# Substitutions in a nanobody against a Meiothermus lysozyme inhibitor domain protein

The starting design is a 122-residue nanobody (VHH) modelled against a C-type lysozyme inhibitor domain-containing protein from Meiothermus. All structures and binding outcomes described here are computed, and none is measured.

Target sequence: MRVWILWVLLASFASFESLAQPADVVQRTYRCTGGVQIRAVYQNNFDRVGVVFNNQTYGPLFQVEAASGVKYSDGRASWWTKGSGASEEAFLMSERTGKILAQGCKPVR

Starting nanobody: QVQLVESGGGMVQPGGSLRLSCAASGFTLSDYYMSWVRRAPGKGPEWVSTISDGGDSTYYADSVKGRFTISRDNAKNTLYLQMNSLKPEDTALYYCAREDFDSERLQFIAYWGQGTQVTVSS

This is the structural model for those sequences.
Amino acid sequence: MRVWILWVLLASFASFESLAQPADVVQRTYRCTGGVQIRAVYQNNFDRVGVVFNNQTYGPLFQVEAASGVKYSDGRASWWTKGSGASEEAFLMSERTGKILAQGCKPVR
Amino acid sequence: QVQLVESGGGMVQPGGSLRLSCAASGFTLSDYYMSWVRRAPGKGPEWVSTISDGGDSTYYADSVKGRFTISRDNAKNTLYLQMNSLKPEDTALYYCAREDFDSERLQFIAYWGQGTQVTVSS
Repeated sequence: MRVWILWVLLASFASFESLAQPADVVQRTYRCTGGVQIRAVYQNNFDRVGVVFNNQTYGPLFQVEAASGVKYSDGRASWWTKGSGASEEAFLMSERTGKILAQGCKPVR
Repeated sequence: QVQLVESGGGMVQPGGSLRLSCAASGFTLSDYYMSWVRRAPGKGPEWVSTISDGGDSTYYADSVKGRFTISRDNAKNTLYLQMNSLKPEDTALYYCAREDFDSERLQFIAYWGQGTQVTVSS
């Protein structure tokens, strides 16, 4: 339990709260080449994504400039999506090594 | 325990500049990616900029790219946002944020302070 000291109206303490409720995110499941599955959780404005792959979590990844599609990165990993709807395809890459971790990822449902 | 205190906001004319500061305590700033987020009147939070834990990678929203510069001084545990060429649409309450992704709840979470008001008006 955190102790609150509320002596100043200019609150010197950081607040902790969820930036998103269930209705404030969009979850998508992707099936990738090789039968692997990725779950992506997008903030509803699509500026951020959290990615779960092989019980490992990547994120928050932040939308960054890309030549095509929508790229999310934290400088260590990236999730890059192209196309929309049924034509959407994405991949997950390690920025540190340049290795593709998952590719050919297409939304299911 | 985690504390973030934003400062340096104020009123400025269009085309002007401001430098925001964020003093962090209760955690080591150099261990975390840090962001600036703003909230304009009647709107939800808008991501502005993010800097990597070492400071070697920086990211900006398109609306501020080329005008705003994020930086950090890890020795002072302080984050900065230099804002140049300010526009009326930059008027907002600005927060520095330590953003995390909660893998158990599949949710984005953040720690932030009270924010500092930036008002750009002629």

Numbering is sequential along each chain and follows no antibody scheme. The nanobody's CDR3 lies across the target's β-strands, placing Phe101 and Phe108 on a surface that includes target Val41 and Pro60, while binder Glu99 forms a salt bridge with target Arg48. CDR1 and CDR2 reach the target loop at Asp74 and Gly75, and the end of CDR3 runs alongside target residues 15–19. Each candidate is compared with its parent sequence, the best design up to that point.

## Candidate 1: Ser35→Tyr, Thr50→Phe, Glu99→Asp

With Ser35→Tyr, Thr50→Phe and Glu99→Asp, predicted binding is essentially unchanged, and the parent sequence stays. Both new rings, in CDR1 and CDR2, meet target Phe62, and the shorter Asp99 still pairs with target Arg48. However, the pose shifts and CDR3 loses backbone hydrogen bonds to target residues 17–19, which may offset the added packing.

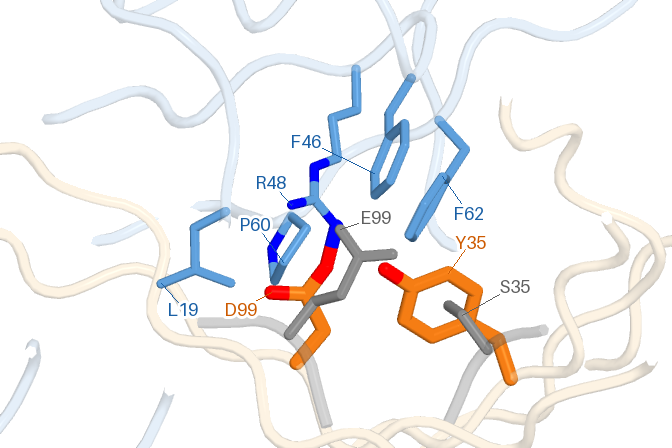
Glu99→Asp and Ser35→Tyr near target Arg48, Pro60 and Phe62, with old side chains gray, new ones orange and target residues blue. Only one of the repeated predictions is pictured each time, with dashes for its possible hydrogen bonds; a bond that most other predictions lack is treated as absent in the text.

## Candidate 2: Phe101→Gln, Tyr111→Trp

The CDR3 pair Phe101→Gln and Tyr111→Trp ranks lower and is dropped. In the parent sequence, Phe101 covers target Val41, Gly50, Thr57 and Pro60, and Tyr111 rests against target Phe16. The candidate cannot be placed reliably. A polar amide may suit the largely nonpolar site of Phe101 poorly, although this comparison cannot separate the substitutions.

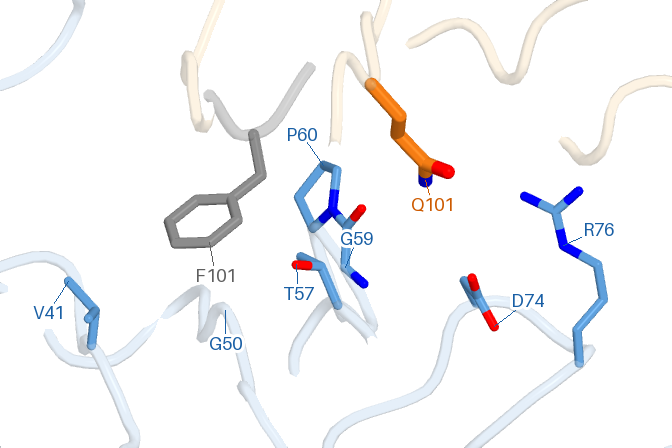
Phe101→Gln, laid onto the parent's pose, with target Val41, Gly50, Thr57 and Pro60.

## Candidate 3: Gly54→Asp, Ser57→Phe, Asp100→Thr

Together, Gly54→Asp, Ser57→Phe and Asp100→Thr improve predicted binding, and all three are carried forward. In CDR2, where neither old residue has a steady contact, Phe57 now lies against target Gly75 and Asp54 just reaches target Arg76. Position 100 in CDR3 only grazes target Pro60, before and after. Glycine leaves its backbone accessible to a flat ring, and an acid complements arginine, so either CDR2 change could contribute.

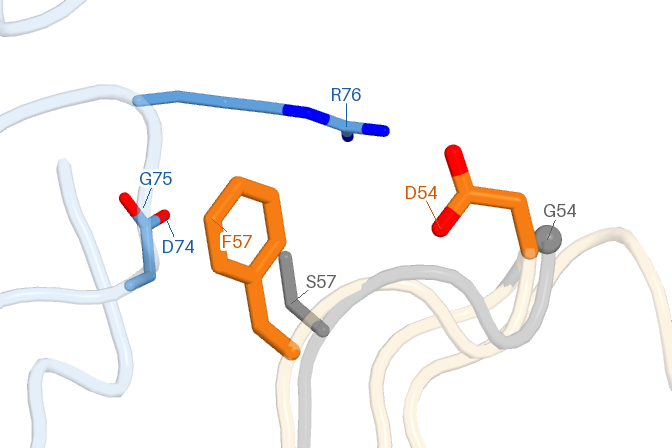
Ser57→Phe and Gly54→Asp beside target Asp74, Gly75 and Arg76.

## Candidate 4: Asp53→Tyr, Phe108→Tyr

Combining Asp53→Tyr with Phe108→Tyr gives a candidate that ranks far lower and is discarded. In the parent sequence, Asp53 of CDR2 forms a salt bridge with target Arg76, and Phe108 sits among target Gln43, Arg48, Val49, Gly50 and Pro60. No dependable pose emerges. Losing the charge pair or burying a hydroxyl could each be costly.

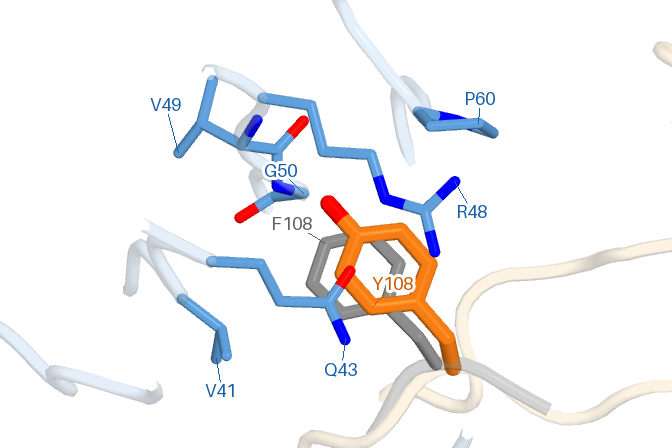
Phe108→Tyr with target Gln43, Arg48, Val49 and Pro60.

## Candidate 5: Thr50→Arg, Phe108→Asp, Ile109→Thr

Thr50→Arg, Phe108→Asp and Ile109→Thr sharply reduce predicted binding and are not kept. The parent's Thr50 contacts target Phe62, whereas Ile109 has no steady partner. The new geometry is uncertain, but placing charges at the packing positions 50 and 108 plausibly carries a desolvation penalty.

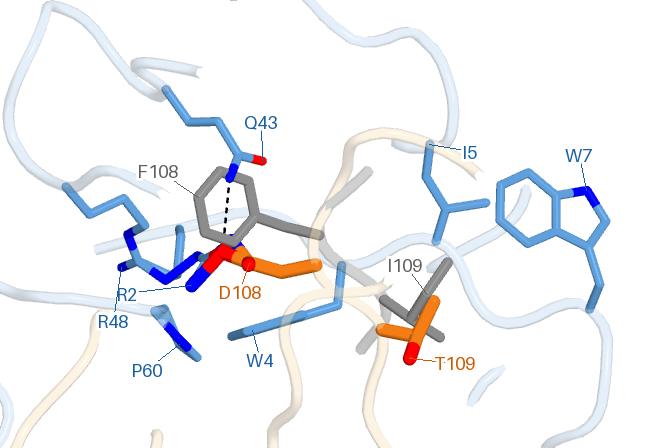
Phe108→Asp and Ile109→Thr with target residues including Gln43, Arg48 and Pro60.

## Candidate 6: Gln107→Glu

Gln107→Glu ranks about level with the parent sequence and is not adopted. Neither residue at this CDR3 position engages the target steadily, consistent with a neutral result. Elsewhere, binder Tyr33 gains contact with target Phe62 while binder Ser103 leaves target Val52.

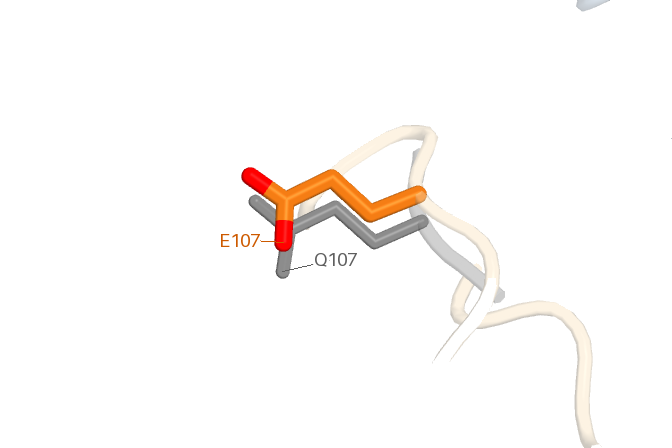
Gln107→Glu, with no target residue close enough to be drawn.

## Candidate 7: Asp53→Trp

After Asp53→Trp, predicted binding is reduced, so Asp53 stays. The indole lies against target Arg76 but cannot reproduce the aspartate's salt bridge. Binder Tyr59 also rearranges, losing contacts with target Val64, Asp74 and Gly75. Charge pairing appears to be worth more here than bulk.

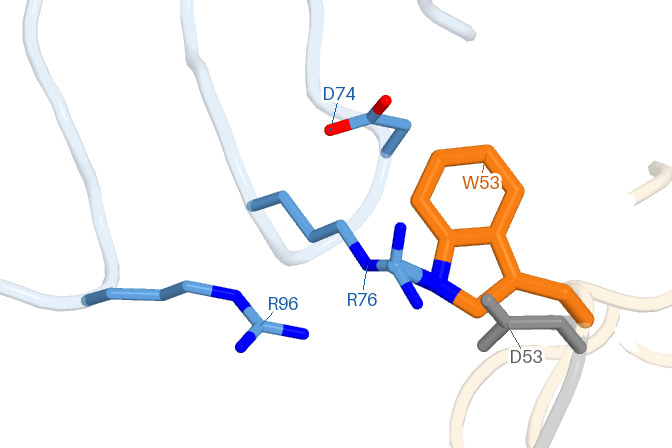
Asp53→Trp near target Asp74, Arg76 and Arg96.

## Candidate 8: Phe108→Val

Phe108→Val alone ranks far lower and is rejected. The model gives no trustworthy placement. Valine is hydrophobic but probably too small to span the surface that the phenyl ring covers between target Gln43, Arg48 and Pro60.

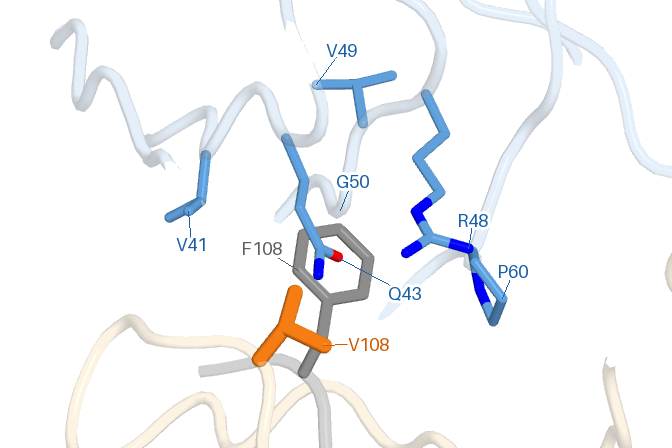
Phe108→Val with target Val41, Gln43, Arg48 and Pro60.

## Candidate 9: Tyr111→Trp

Tyr111→Trp leaves predicted binding about the same, and the parent sequence is retained. Tyrosine only brushes target Phe16, and tryptophan is similarly loose against target residues 14–16. This tolerance points to Phe101→Gln as the likelier cause of the loss in candidate 2, although the parent sequences differ.

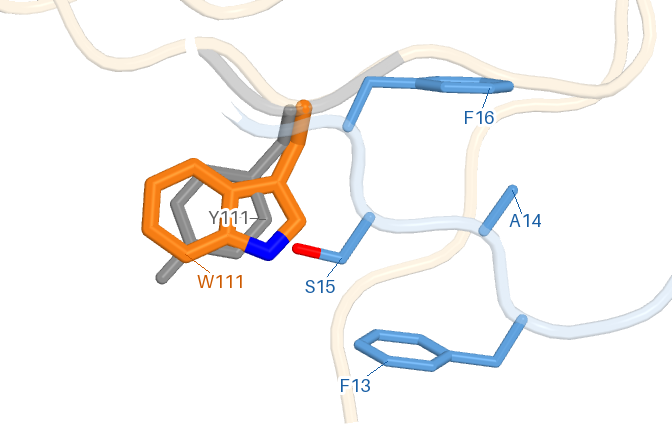
Tyr111→Trp beside target Ala14, Ser15 and Phe16.

## Candidate 10: Phe57→Ile, Ala110→Leu, Tyr111→Arg

The candidate carrying Phe57→Ile, Ala110→Leu and Tyr111→Arg ranks lower and is set aside. Ile57 still meets target Gly75. Position 110 trades packing against target Leu19 for a backbone hydrogen bond with target Ser18, and Arg111 gains a salt bridge to target Glu17. Meanwhile, CDR3 loses contact with target Val51 and Val52. The new polar contacts seem not to compensate, but no single substitution can be blamed.

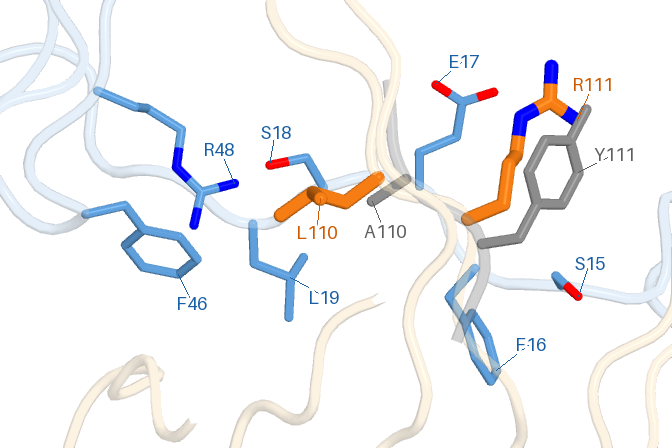
Ala110→Leu and Tyr111→Arg with target Phe16, Glu17, Ser18 and Leu19.

## Candidate 11: Phe57→Thr

Phe57→Thr reduces predicted binding, and the phenylalanine is retained. Threonine loses the contact with target Gly75, and nearby binder Tyr59 loses its hydrogen bond to the same residue's backbone. The ring may therefore both cover this loop and steady its neighbor, supporting a role for Ser57→Phe in candidate 3.

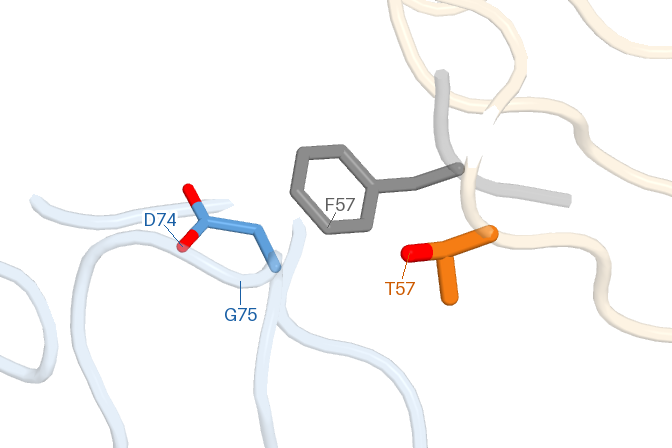
Phe57→Thr beside target Asp74 and Gly75.

## Candidate 12: Phe108→Thr

With Phe108→Thr, predicted binding is greatly reduced, and the parent sequence stands. The complex cannot be modelled with confidence. Threonine resembles valine in shape and is more polar, so it probably also fails to replace the ring against target residues 48–50 and Pro60.

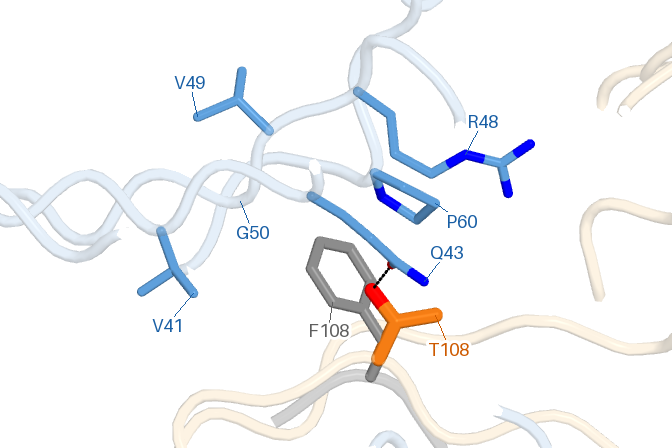
Phe108→Thr with target Arg48, Val49, Gly50 and Pro60.

## Candidate 13: Phe101→Val

Phe101→Val makes no clear difference to the ranking and is not carried forward. Valine keeps contact with target Gly50 and Thr57 but gives up target Val41, Val51 and Gly59. The pose shifts, bringing binder Tyr33 onto target Pro60 and binder Trp47 onto target Phe62. Position 101 thus seems to accept a smaller nonpolar group, perhaps because other contacts compensate.

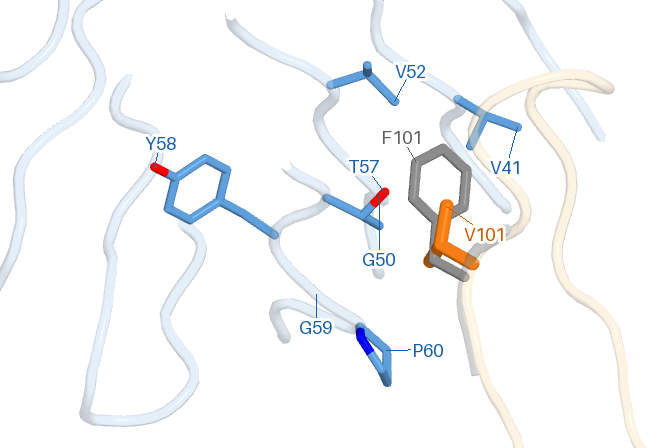
Phe101→Val with target Val41, Gly50, Thr57 and Gly59.

## Candidate 14: Leu106→Glu

For Leu106→Glu in CDR3, predicted binding is effectively unchanged, so leucine remains. Packing against target Gln27 and Val41 gives way to a salt bridge with target Arg39, apparently an even exchange.

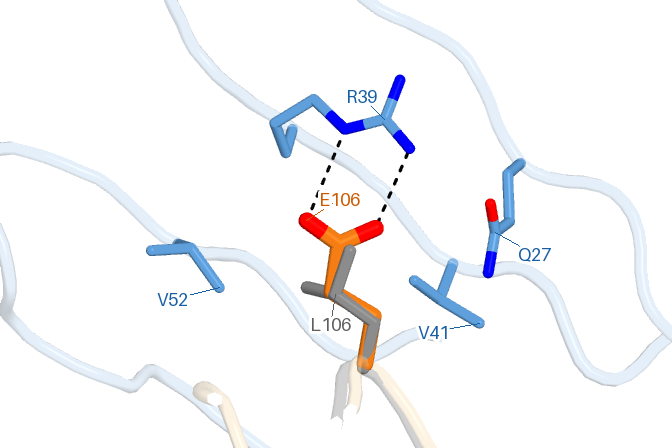
Leu106→Glu near target Gln27, Arg39 and Val41.

## Candidate 15: Glu104→Ser, Gln107→Glu

Glu104→Ser with Gln107→Glu ranks higher and becomes the parent sequence. Neither CDR3 position has a steady target contact before or after, although framework Trp47 gains one with target Phe62. Since Gln107→Glu alone is neutral, Glu104→Ser appears to matter, by itself or in combination. Direct contacts do not explain why.

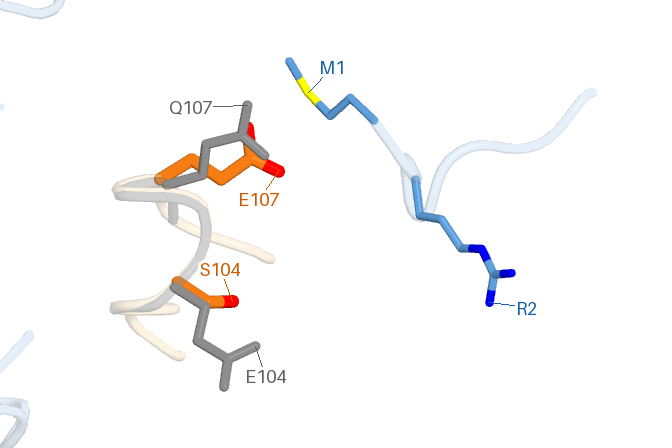
Gln107→Glu and Glu104→Ser with target Met1 and Arg2.

## Candidate 16: Ala110→Lys

Ala110→Lys improves predicted binding and is kept. Alanine skims target residues 15–17, whereas lysine has no steady partner. The pose shifts: binder Tyr33 replaces Trp47 against target Phe62, binder Glu99 meets target Pro60, and binder Arg39 hydrogen-bonds to target Ser18, while binder Ser103 loses contacts. The benefit is presumably indirect.

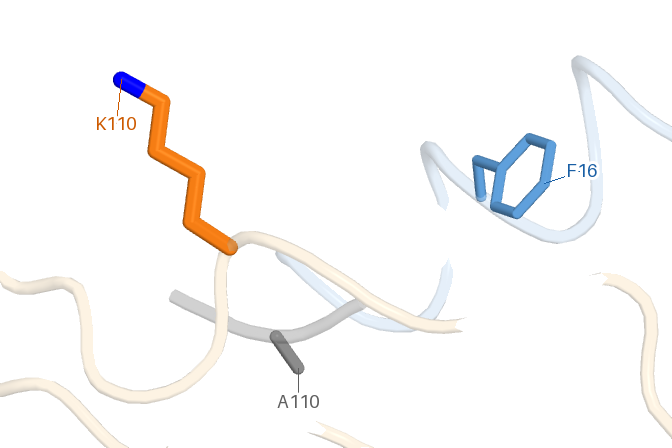
Ala110→Lys with target Phe16.

## Candidate 17: Ser52→Thr

With Ser52→Thr in CDR2, the candidate ranks higher and replaces the parent sequence. Serine has no steady contact, and threonine only lightly touches target Asp74 and Arg76. Binder Tyr33, however, exchanges its hydrogen bond to the Asp74 backbone for bonds to those target side chains, and binder Trp47 returns to target Phe62. The added methyl group may help organize its neighbors.

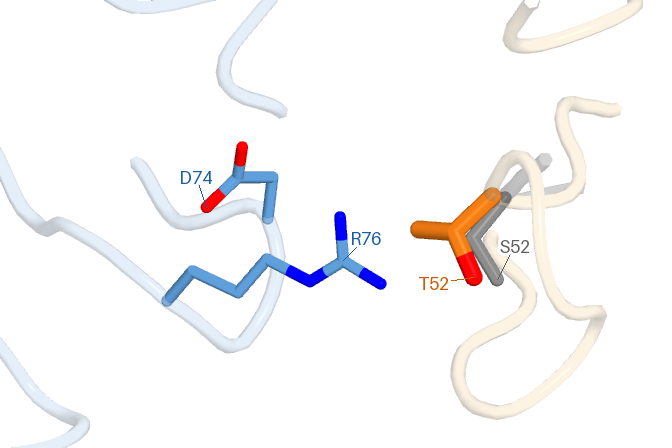
Ser52→Thr beside target Asp74 and Arg76.

## Candidate 18: Asp54→Lys, Phe57→Ile, Thr58→Lys

Asp54→Lys, Phe57→Ile and Thr58→Lys together rank far lower and are not adopted. The salt bridge that Asp54 makes with target Arg76 disappears, Ile57 keeps only marginal contact with target Gly75, and position 58 remains unengaged. Added positive charge near an arginine and loss of the ring are both plausible causes.

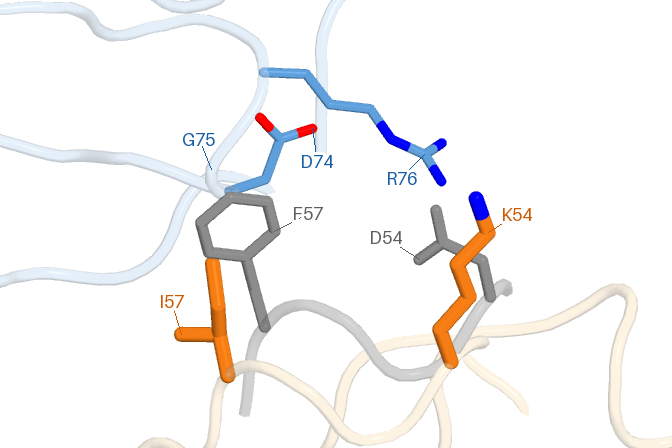
Phe57→Ile and Asp54→Lys with target Asp74, Gly75 and Arg76.

## The resulting design and what the predictions favor

Candidate 17 is the best overall, ranking far higher than the starting design, with a confidently predicted interface. It carries Ser52→Thr, Gly54→Asp, Ser57→Phe, Asp100→Thr, Glu104→Ser, Gln107→Glu and Ala110→Lys.

Final nanobody: QVQLVESGGGMVQPGGSLRLSCAASGFTLSDYYMSWVRRAPGKGPEWVSTITDDGDFTYYADSVKGRFTISRDNAKNTLYLQMNSLKPEDTALYYCARETFDSSRLEFIKYWGQGTQVTVSS

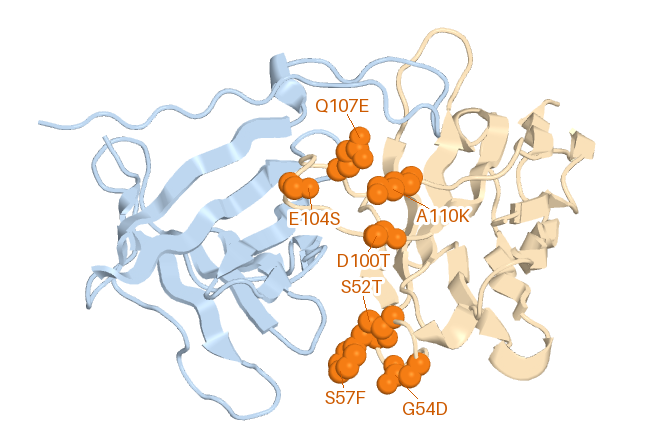
The whole final complex, with the target pale blue, the binder pale orange and side chains that differ from the start as orange spheres.

On the target's strands, the predictions favor phenylalanine at binder position 108, a nonpolar side chain at 101, and an acid at 99 facing target Arg48. At the target's 74–76 loop, they favor acids at binder positions 53 and 54 and an aromatic ring at 57, with Thr52 nearby and hydrogen bonds from Tyr33 and Tyr59. Framework Val37, Pro45 and Trp47 add hydrophobic cover for target Phe46. Binder Ser104 and Lys110 are favored without steady contacts of their own, while positions 106, 107 and 111 tolerate the single substitutions tried.

The predictions argue most strongly against shrinking binder Phe108, and also against trading Asp53 for bulk or Phe57 for a small polar residue. On the less direct evidence of combined substitutions, they also disfavor a polar residue at 101 and positive charge in CDR2 near target Arg76.